The nanobody covered a surface of a Bacillota C_GCAxxG_C_C family protein formed mainly by two loops and their adjoining helices, one near each end of the target chain. All structures and binding effects described here were estimated by computation and would have to be checked by experiment.

Target sequence: MSHIEKAKELRAIVTPHYNCAQAVVIPFAQEAGLTDEQAYNIARNFGAGMKMGSVCGGITGGLMVLGLFGVDDPATIKAYYKHFTDHHDGLLNCKDLLAVSAKKGEVKKTHCDGMVYEAIMAVETILKEKGKIA

Starting nanobody: QVQLQESGGGLVQPGGSLRLSCAASGFLISDYEMYWVRQAPEKGLEWVSVIHPKKGTWYYADSVKGRFTVSRDNAKNTLYLQMNSLKPEDAAQYYCAKDTDKNPYSPSLVRGQGTQVTVSS

Backbone model:
Amino acid sequence: MSHIEKAKELRAIVTPHYNCAQAVVIPFAQEAGLTDEQAYNIARNFGAGMKMGSVCGGITGGLMVLGLFGVDDPATIKAYYKHFTDHHDGLLNCKDLLAVSAKKGEVKKTHCDGMVYEAIMAVETILKEKGKIA
Amino acid sequence: QVQLQESGGGLVQPGGSLRLSCAASGFLISDYEMYWVRQAPEKGLEWVSVIHPKKGTWYYADSVKGRFTVSRDNAKNTLYLQMNSLKPEDAAQYYCAKDTDKNPYSPSLVRGQGTQVTVSS
Repeated sequence: MSHIEKAKELRAIVTPHYNCAQAVVIPFAQEAGLTDEQAYNIARNFGAGMKMGSVCGGITGGLMVLGLFGVDDPATIKAYYKHFTDHHDGLLNCKDLLAVSAKKGEVKKTHCDGMVYEAIMAVETILKEKGKIA
Repeated sequence: QVQLQESGGGLVQPGGSLRLSCAASGFLISDYEMYWVRQAPEKGLEWVSVIHPKKGTWYYADSVKGRFTVSRDNAKNTLYLQMNSLKPEDAAQYYCAKDTDKNPYSPSLVRGQGTQVTVSS
């Protein structure tokens, strides 16, 4: 099962809830040496922009995955953030991204799921380039 | 008092159709993100569709896209789910749900009692 397919499975579930950060981290858990429960718990408070509308949970979930694979060099992290700012009007915060999404008439769930998938793809690209995954 | 009353479930053959209704009271459905969600036996609750309150934009789960259509009648304060080309996998208790707005960053759902959809030959 691909990382995206796993994330879609998690995000289709209403109860129990999997937040944006959990949906990014859990698909990589086994490869990174974590149980699904450990991944769930470490990302538990990062949804909804760390529960305060700050940096998108998909984006912070991606940072957690990169960290689990030992990827932390400044140039890579800068490029990771630049991907999102280039595609999202310079914005990174959950509050701001949702405000723009609502103005376009999008629903919260559809927006948040899209951020999850985008973050997974960005992380996959980086991890493959660094030889961390196949 | 917020109330949601689902109806229109029943037994249908594969490939058949049903139209579910959700009569709402205590709030205007036009003011909220409204959801259809479902729960099959031994499965968790999953979302089926959502409508945006102001633009009437619809969103569907991949599993039902092209087969299910959501509509609303604001004058009757009623949400509908037209289900076509029904499959055995669609058999579930179907719920209408309202976002409570308690979480500005994620839906917080309250739902009705549900209506049962059974698909068998």

Numbering runs sequentially along each chain, without an antibody scheme. At the start, binder framework residues Leu45 and Trp47 formed backbone hydrogen bonds with target Val14 and Ala12, respectively. CDR1 and CDR2 met the target stretch from Lys103 to Thr110, while CDR3 Tyr105 lay against a patch around target Met52.

## Step 1: Trp58Thr

Trp58Thr in CDR2 was predicted to strengthen binding, and the variant became the current lead. Neither side chain made lasting contact with the target, so the contacts did not explain the gain.

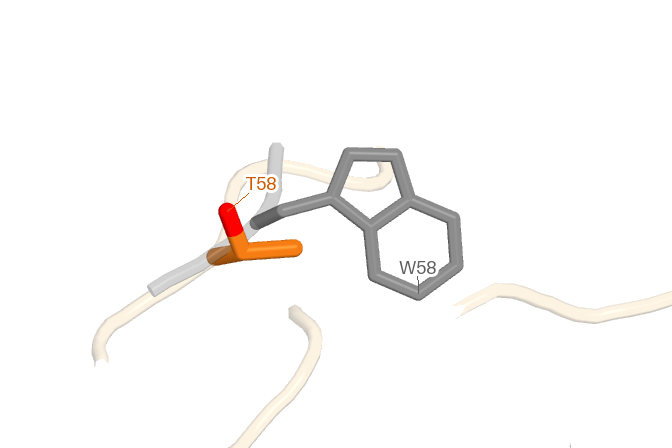
Trp58Thr, with the old side chain gray and the new one orange; target residues, blue in close-ups, are too distant to appear. Here and below, any dashes link polar atoms that lie close in one sampled model; only those that persist from model to model count as bonds in the text.

## Step 2: His52Asn/Pro107Asp

His52Asn/Pro107Asp was expected to be a weaker binder than the current lead. In CDR2, His52 had rested on target Gly105 and Val107, which Asn52 only grazed. CDR3 Asp107 gained a hydrogen bond to target His17, apparently too little compensation.

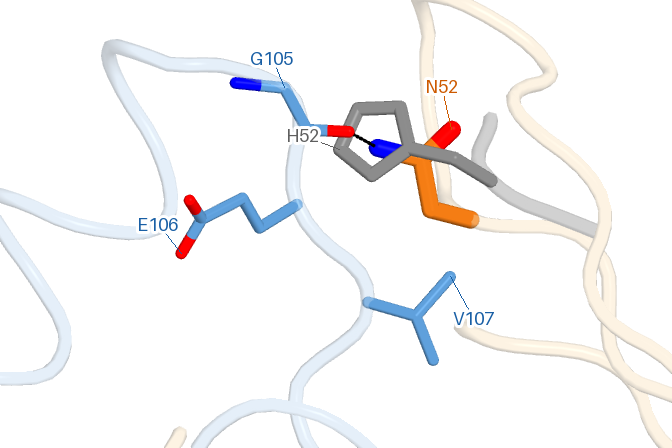
His52Asn beside target Gly105, Glu106 and Val107.

## Step 3: Glu33Ala/Tyr105Ile

Glu33Ala/Tyr105Ile was predicted to weaken binding greatly, and the variant could not be placed reliably. Alanine could not reproduce the hydrogen bond from CDR1 Glu33 to the target Lys108 backbone, and isoleucine lacked the ring that had covered target Met52, Cys94 and Leu98. Either loss could have been responsible.

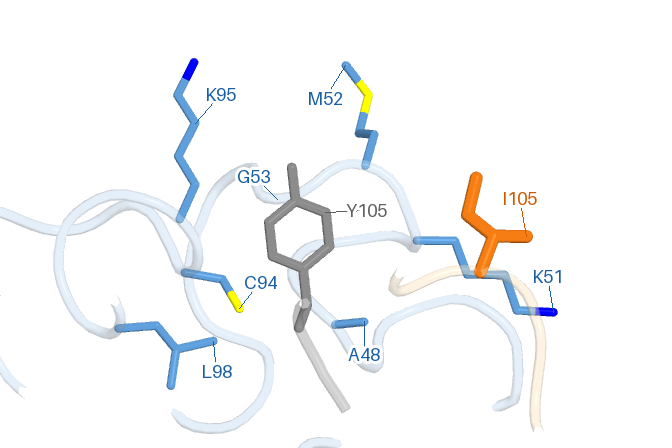
Tyr105Ile, overlaid on the earlier pose, near target Met52, Cys94 and Leu98.

## Step 4: Glu33Ile/Tyr105Phe/Leu109Phe

Glu33Ile/Tyr105Phe/Leu109Phe was expected to be a much weaker binder. No dependable arrangement emerged, although binder position 105 stayed aromatic. Losing the Glu33 carboxylate was a plausible cause, but so was enlarging CDR3 Leu109, which had brushed target Val14.

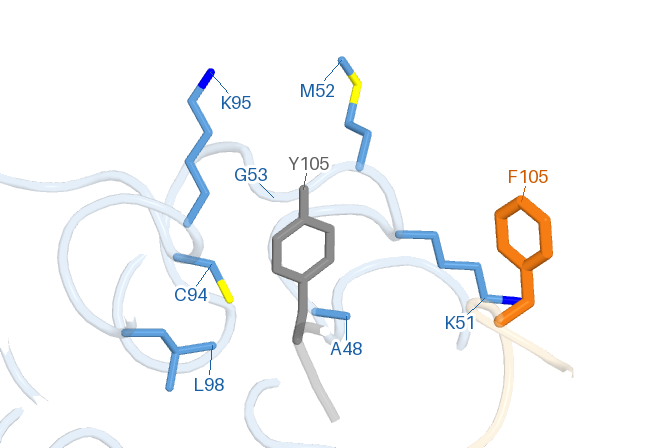
Tyr105Phe, overlaid on the earlier pose, near target Met52, Gly53 and Leu98.

## Step 5: Val50Leu/Lys55Val/Asp101Glu

Val50Leu/Lys55Val/Asp101Glu was predicted to weaken binding sharply, leaving the complex uncertain. CDR2 Val50 and Lys55 had lain against target Val107 and Gly105, respectively, while CDR3 Asp101 scarcely reached target Lys108. The larger leucine may have crowded the target loop.

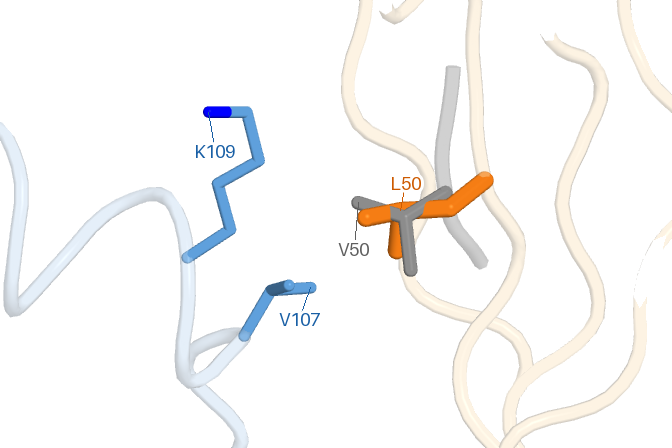
Val50Leu beside target Val107 and Lys109.

## Step 6: His52Tyr/Pro104Gly/Ser106Thr

A far weaker binder was expected from His52Tyr/Pro104Gly/Ser106Thr, whose placement was unresolved. Tyrosine may have been too bulky where binder His52 met target Gly105 and Val107. The CDR3 positions had made little or no contact, though glycine could have loosened that loop.

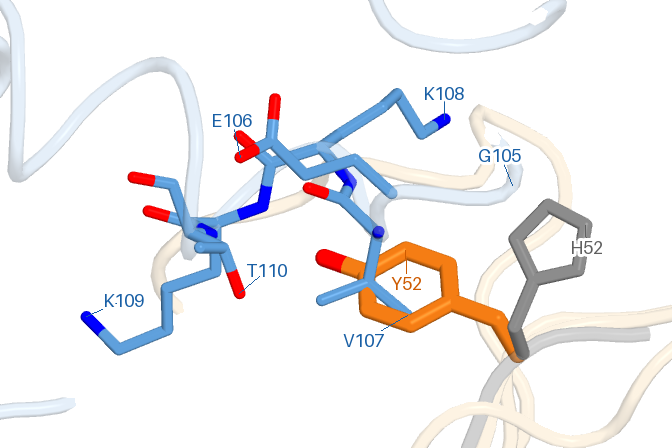
His52Tyr, overlaid on the earlier pose, beside target Gly105 through Thr110.

## Step 7: Tyr35Gln/Tyr59Val/Ser106Gln

Tyr35Gln/Tyr59Val/Ser106Gln was predicted to weaken binding. CDR2 Tyr59 had spanned target Val107, Lys109 and Thr110 and hydrogen-bonded to Asp113, whereas valine reached only Val107. This shrinkage probably mattered, since binder positions 35 and 106 made marginal contact at most.

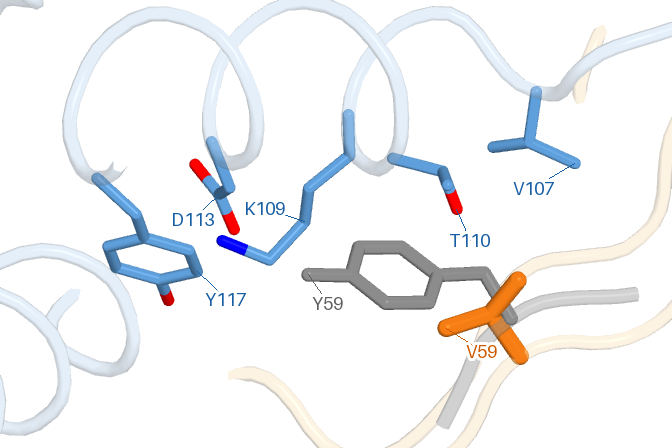
Tyr59Val near target Val107, Lys109, Thr110 and Asp113.

## Step 8: His52Asn/Pro107Phe/Ser108Glu

His52Asn/Pro107Phe/Ser108Glu was expected to be a stronger binder and became the current lead. Binder Phe107 settled against target His17, where proline had made no lasting contact. Binder Asn52 traded contact with target Val107 for a hydrogen bond to the Glu106 backbone, while binder Glu108 remained unengaged. Comparison with step 2 suggested a benefit from the phenyl ring, without isolating it.

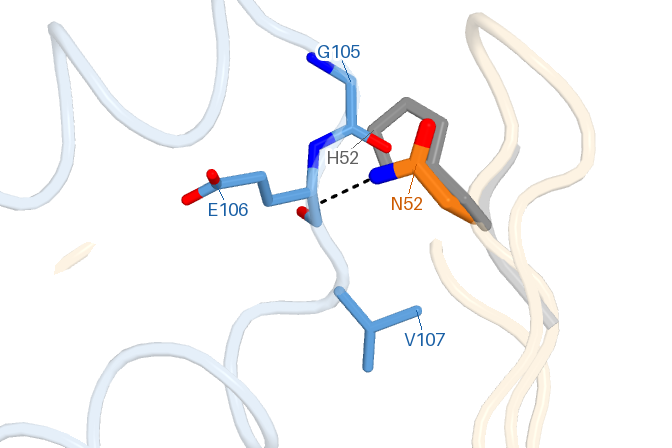
His52Asn alongside target Gly105, Glu106 and Val107.

## Step 9: Glu33Tyr

Glu33Tyr alone was predicted to weaken binding greatly, with no trustworthy placement. Glutamate had leaned on target Val107 and hydrogen-bonded to the Lys108 backbone, a geometry that a bulky ring presumably could not match.

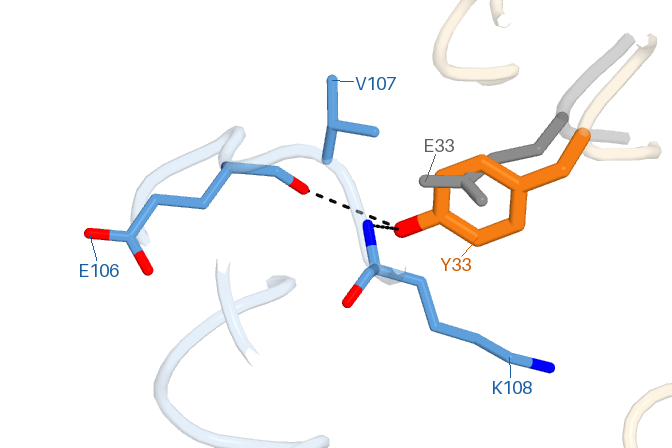
Glu33Tyr beside target Glu106, Val107 and Lys108.

## Step 10: Asn52Met/Tyr59Arg

Asn52Met/Tyr59Arg was expected to be a much weaker binder, and its orientation was uncertain. Methionine lacked the amide that had bonded to the target Glu106 backbone. Arginine replaced a ring lying on target Val107 and Lys109, and may have been repelled by that lysine.

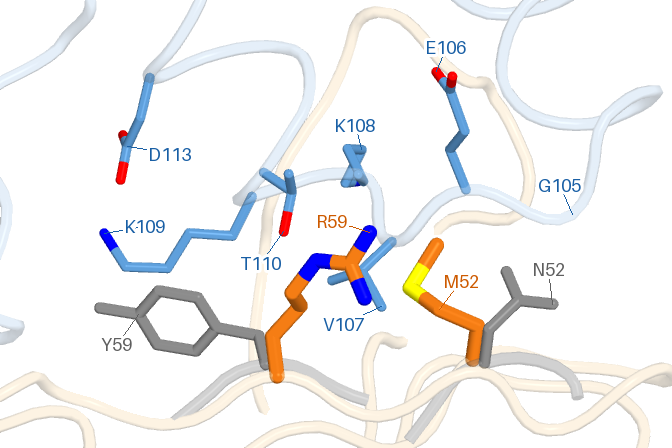
Asn52Met/Tyr59Arg, overlaid on the earlier pose, near target Gly105 through Thr110.

## Step 11: Glu33Asp/Phe107Glu

Glu33Asp/Phe107Glu was predicted to weaken binding. The shorter binder Asp33 kept the hydrogen bond to target Lys108 but lost contact with target Val107. Binder Glu107 formed a salt bridge with target Arg11 and a hydrogen bond with His17, which seemingly did not repay the lost nonpolar surface.

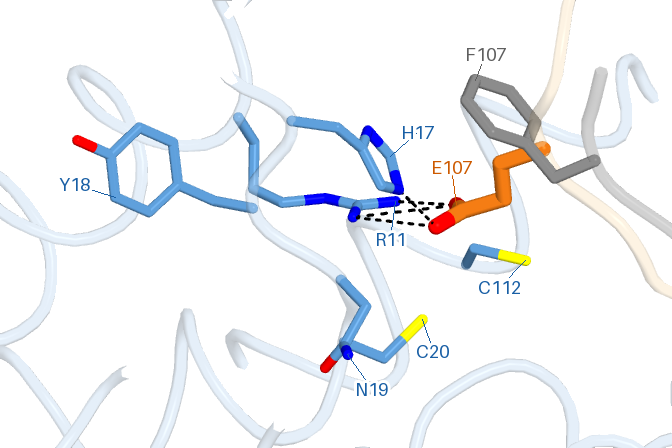
Phe107Glu near target Arg11 and His17.

## Step 12: Glu33Val/Lys54Glu/Pro104Tyr

With Glu33Val/Lys54Glu/Pro104Tyr, binding was predicted to weaken severely, and no reliable complex emerged. The replacements removed side chains bonded to the backbones of target Lys108 and Lys103. They also put a large ring at CDR3 position 104, where proline had only skimmed target Lys108.

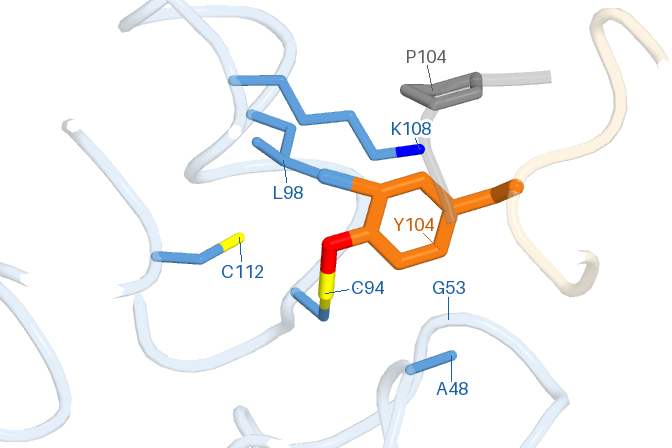
Pro104Tyr near target Cys94, Leu98 and Lys108.

## Step 13: Thr57Ser/Tyr59Trp

Thr57Ser/Tyr59Trp was predicted to strengthen binding, and both CDR2 replacements entered the current lead. Binder Trp59 retained target Val107 and Lys109 and also reached Thr110, plausibly through its broader ring. Binder Ser57 kept a hydrogen bond to the target Gly105 backbone but gave up contact with Val107.

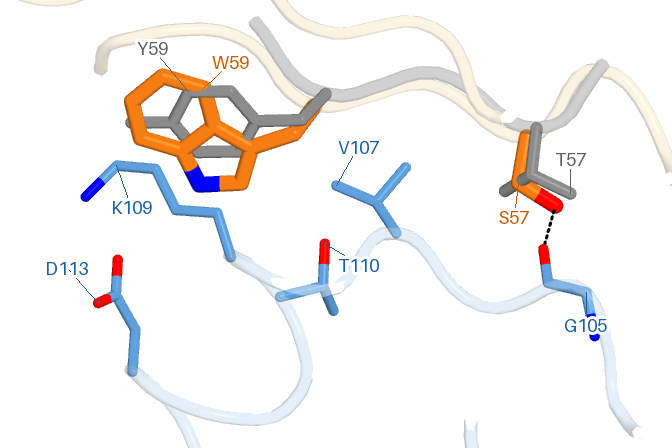
Thr57Ser/Tyr59Trp beside target Gly105, Val107, Lys109 and Thr110.

## Step 14: Glu33Tyr/Phe107Asp

Glu33Tyr/Phe107Asp was expected to be a far weaker binder. Binder Tyr33 touched target Lys108 without the backbone hydrogen bond, and binder Asp107 bonded to target His17 but lost Val14. CDR2 also shed contacts with target Lys103 through Gly105, which gains elsewhere apparently did not offset.

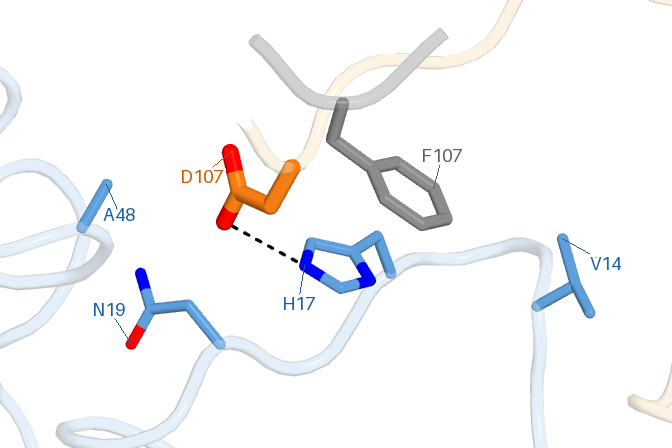
Phe107Asp near target Val14 and His17.

## Step 15: Trp59Tyr/Phe107Asp

Trp59Tyr/Phe107Asp was predicted to weaken binding greatly. The smaller side chains lost target Thr110 and Val14, respectively. New polar contacts, including a salt bridge from binder Asp99 to target Lys108, seemed a poor substitute for aromatic coverage.

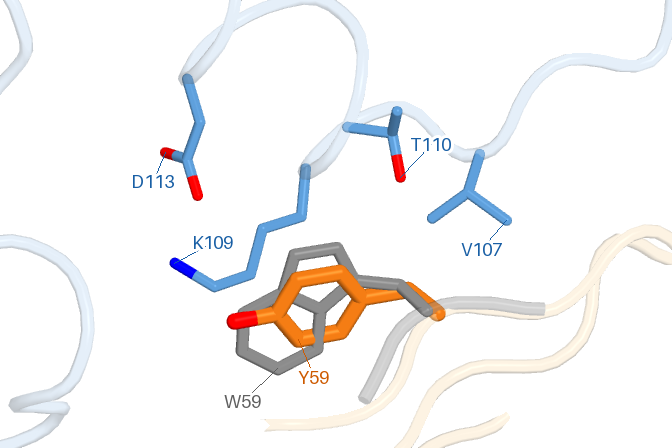
Trp59Tyr near target Val107, Lys109 and Thr110.

## Step 16: Ser57Thr

Ser57Thr was predicted to leave binding essentially unchanged, so the current lead kept serine. Both residues hydrogen-bonded to the target Gly105 backbone. This pointed to binder Trp59 as the likely source of the gain in step 13.

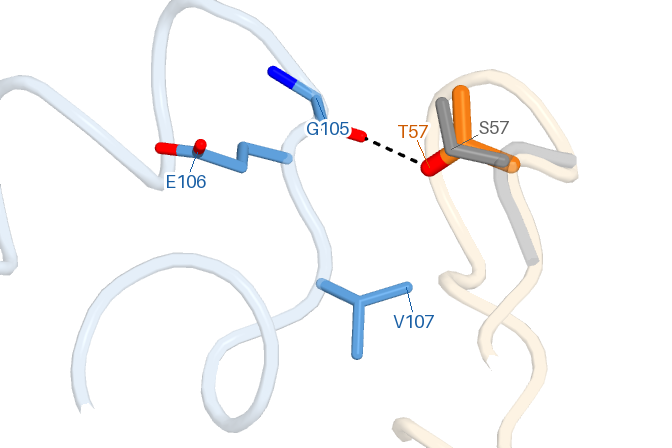
Ser57Thr beside target Gly105, Glu106 and Val107.

## Step 17: Glu33Thr/Phe107His

A much weaker binder was expected from Glu33Thr/Phe107His. Binder Thr33, probably too short, lost target Val107 and Lys108, while binder His107 retained target His17 but not Val14. CDR2 contacts with target Lys103 and Lys104 also disappeared.

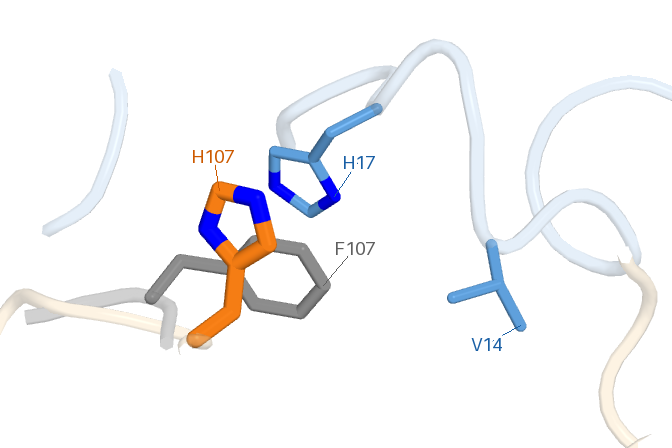
Phe107His near target Val14 and His17.

## What the predictions favored

The best design came from step 13 and was expected to be a far stronger binder than the start. It carried His52Asn/Thr57Ser/Trp58Thr/Tyr59Trp/Pro107Phe/Ser108Glu.

Final nanobody: QVQLQESGGGLVQPGGSLRLSCAASGFLISDYEMYWVRQAPEKGLEWVSVINPKKGSTWYADSVKGRFTVSRDNAKNTLYLQMNSLKPEDAAQYYCAKDTDKNPYSFELVRGQGTQVTVSS

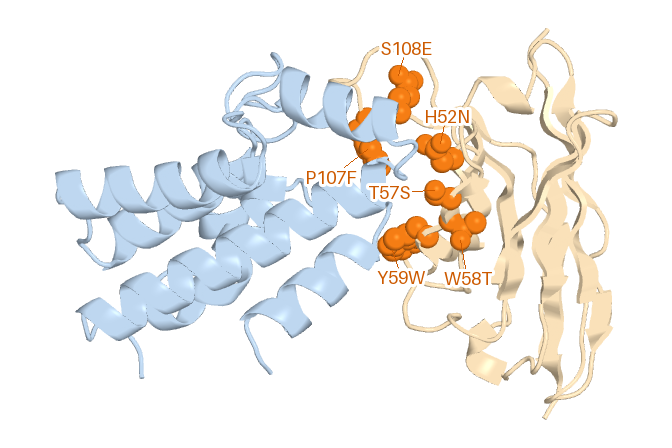
The final complex, with the target pale blue, the binder pale orange and side chains differing from the start as orange spheres.

The predictions favored polar binder side chains that met the exposed backbone of target Lys103 through Lys108: Glu33, Asn52, Lys54, and serine or threonine at 57. They also favored large aromatic binder residues, with Trp59 across target Val107, Lys109 and Thr110, and Phe107 against target Val14 and His17. Binder Leu45, Trp47, Val50 and Tyr105 supplied further contacts but were never varied alone, and threonine was preferred to tryptophan at noncontacting position 58.

Every variant lacking binder Glu33 was predicted to bind more weakly. So were those with tyrosine or methionine at binder position 52, valine or arginine at 59, or an acid or histidine at 107, although these always accompanied other replacements. Overall, the predictions favored preserving backbone hydrogen bonds and aromatic coverage over trading them for new charged contacts.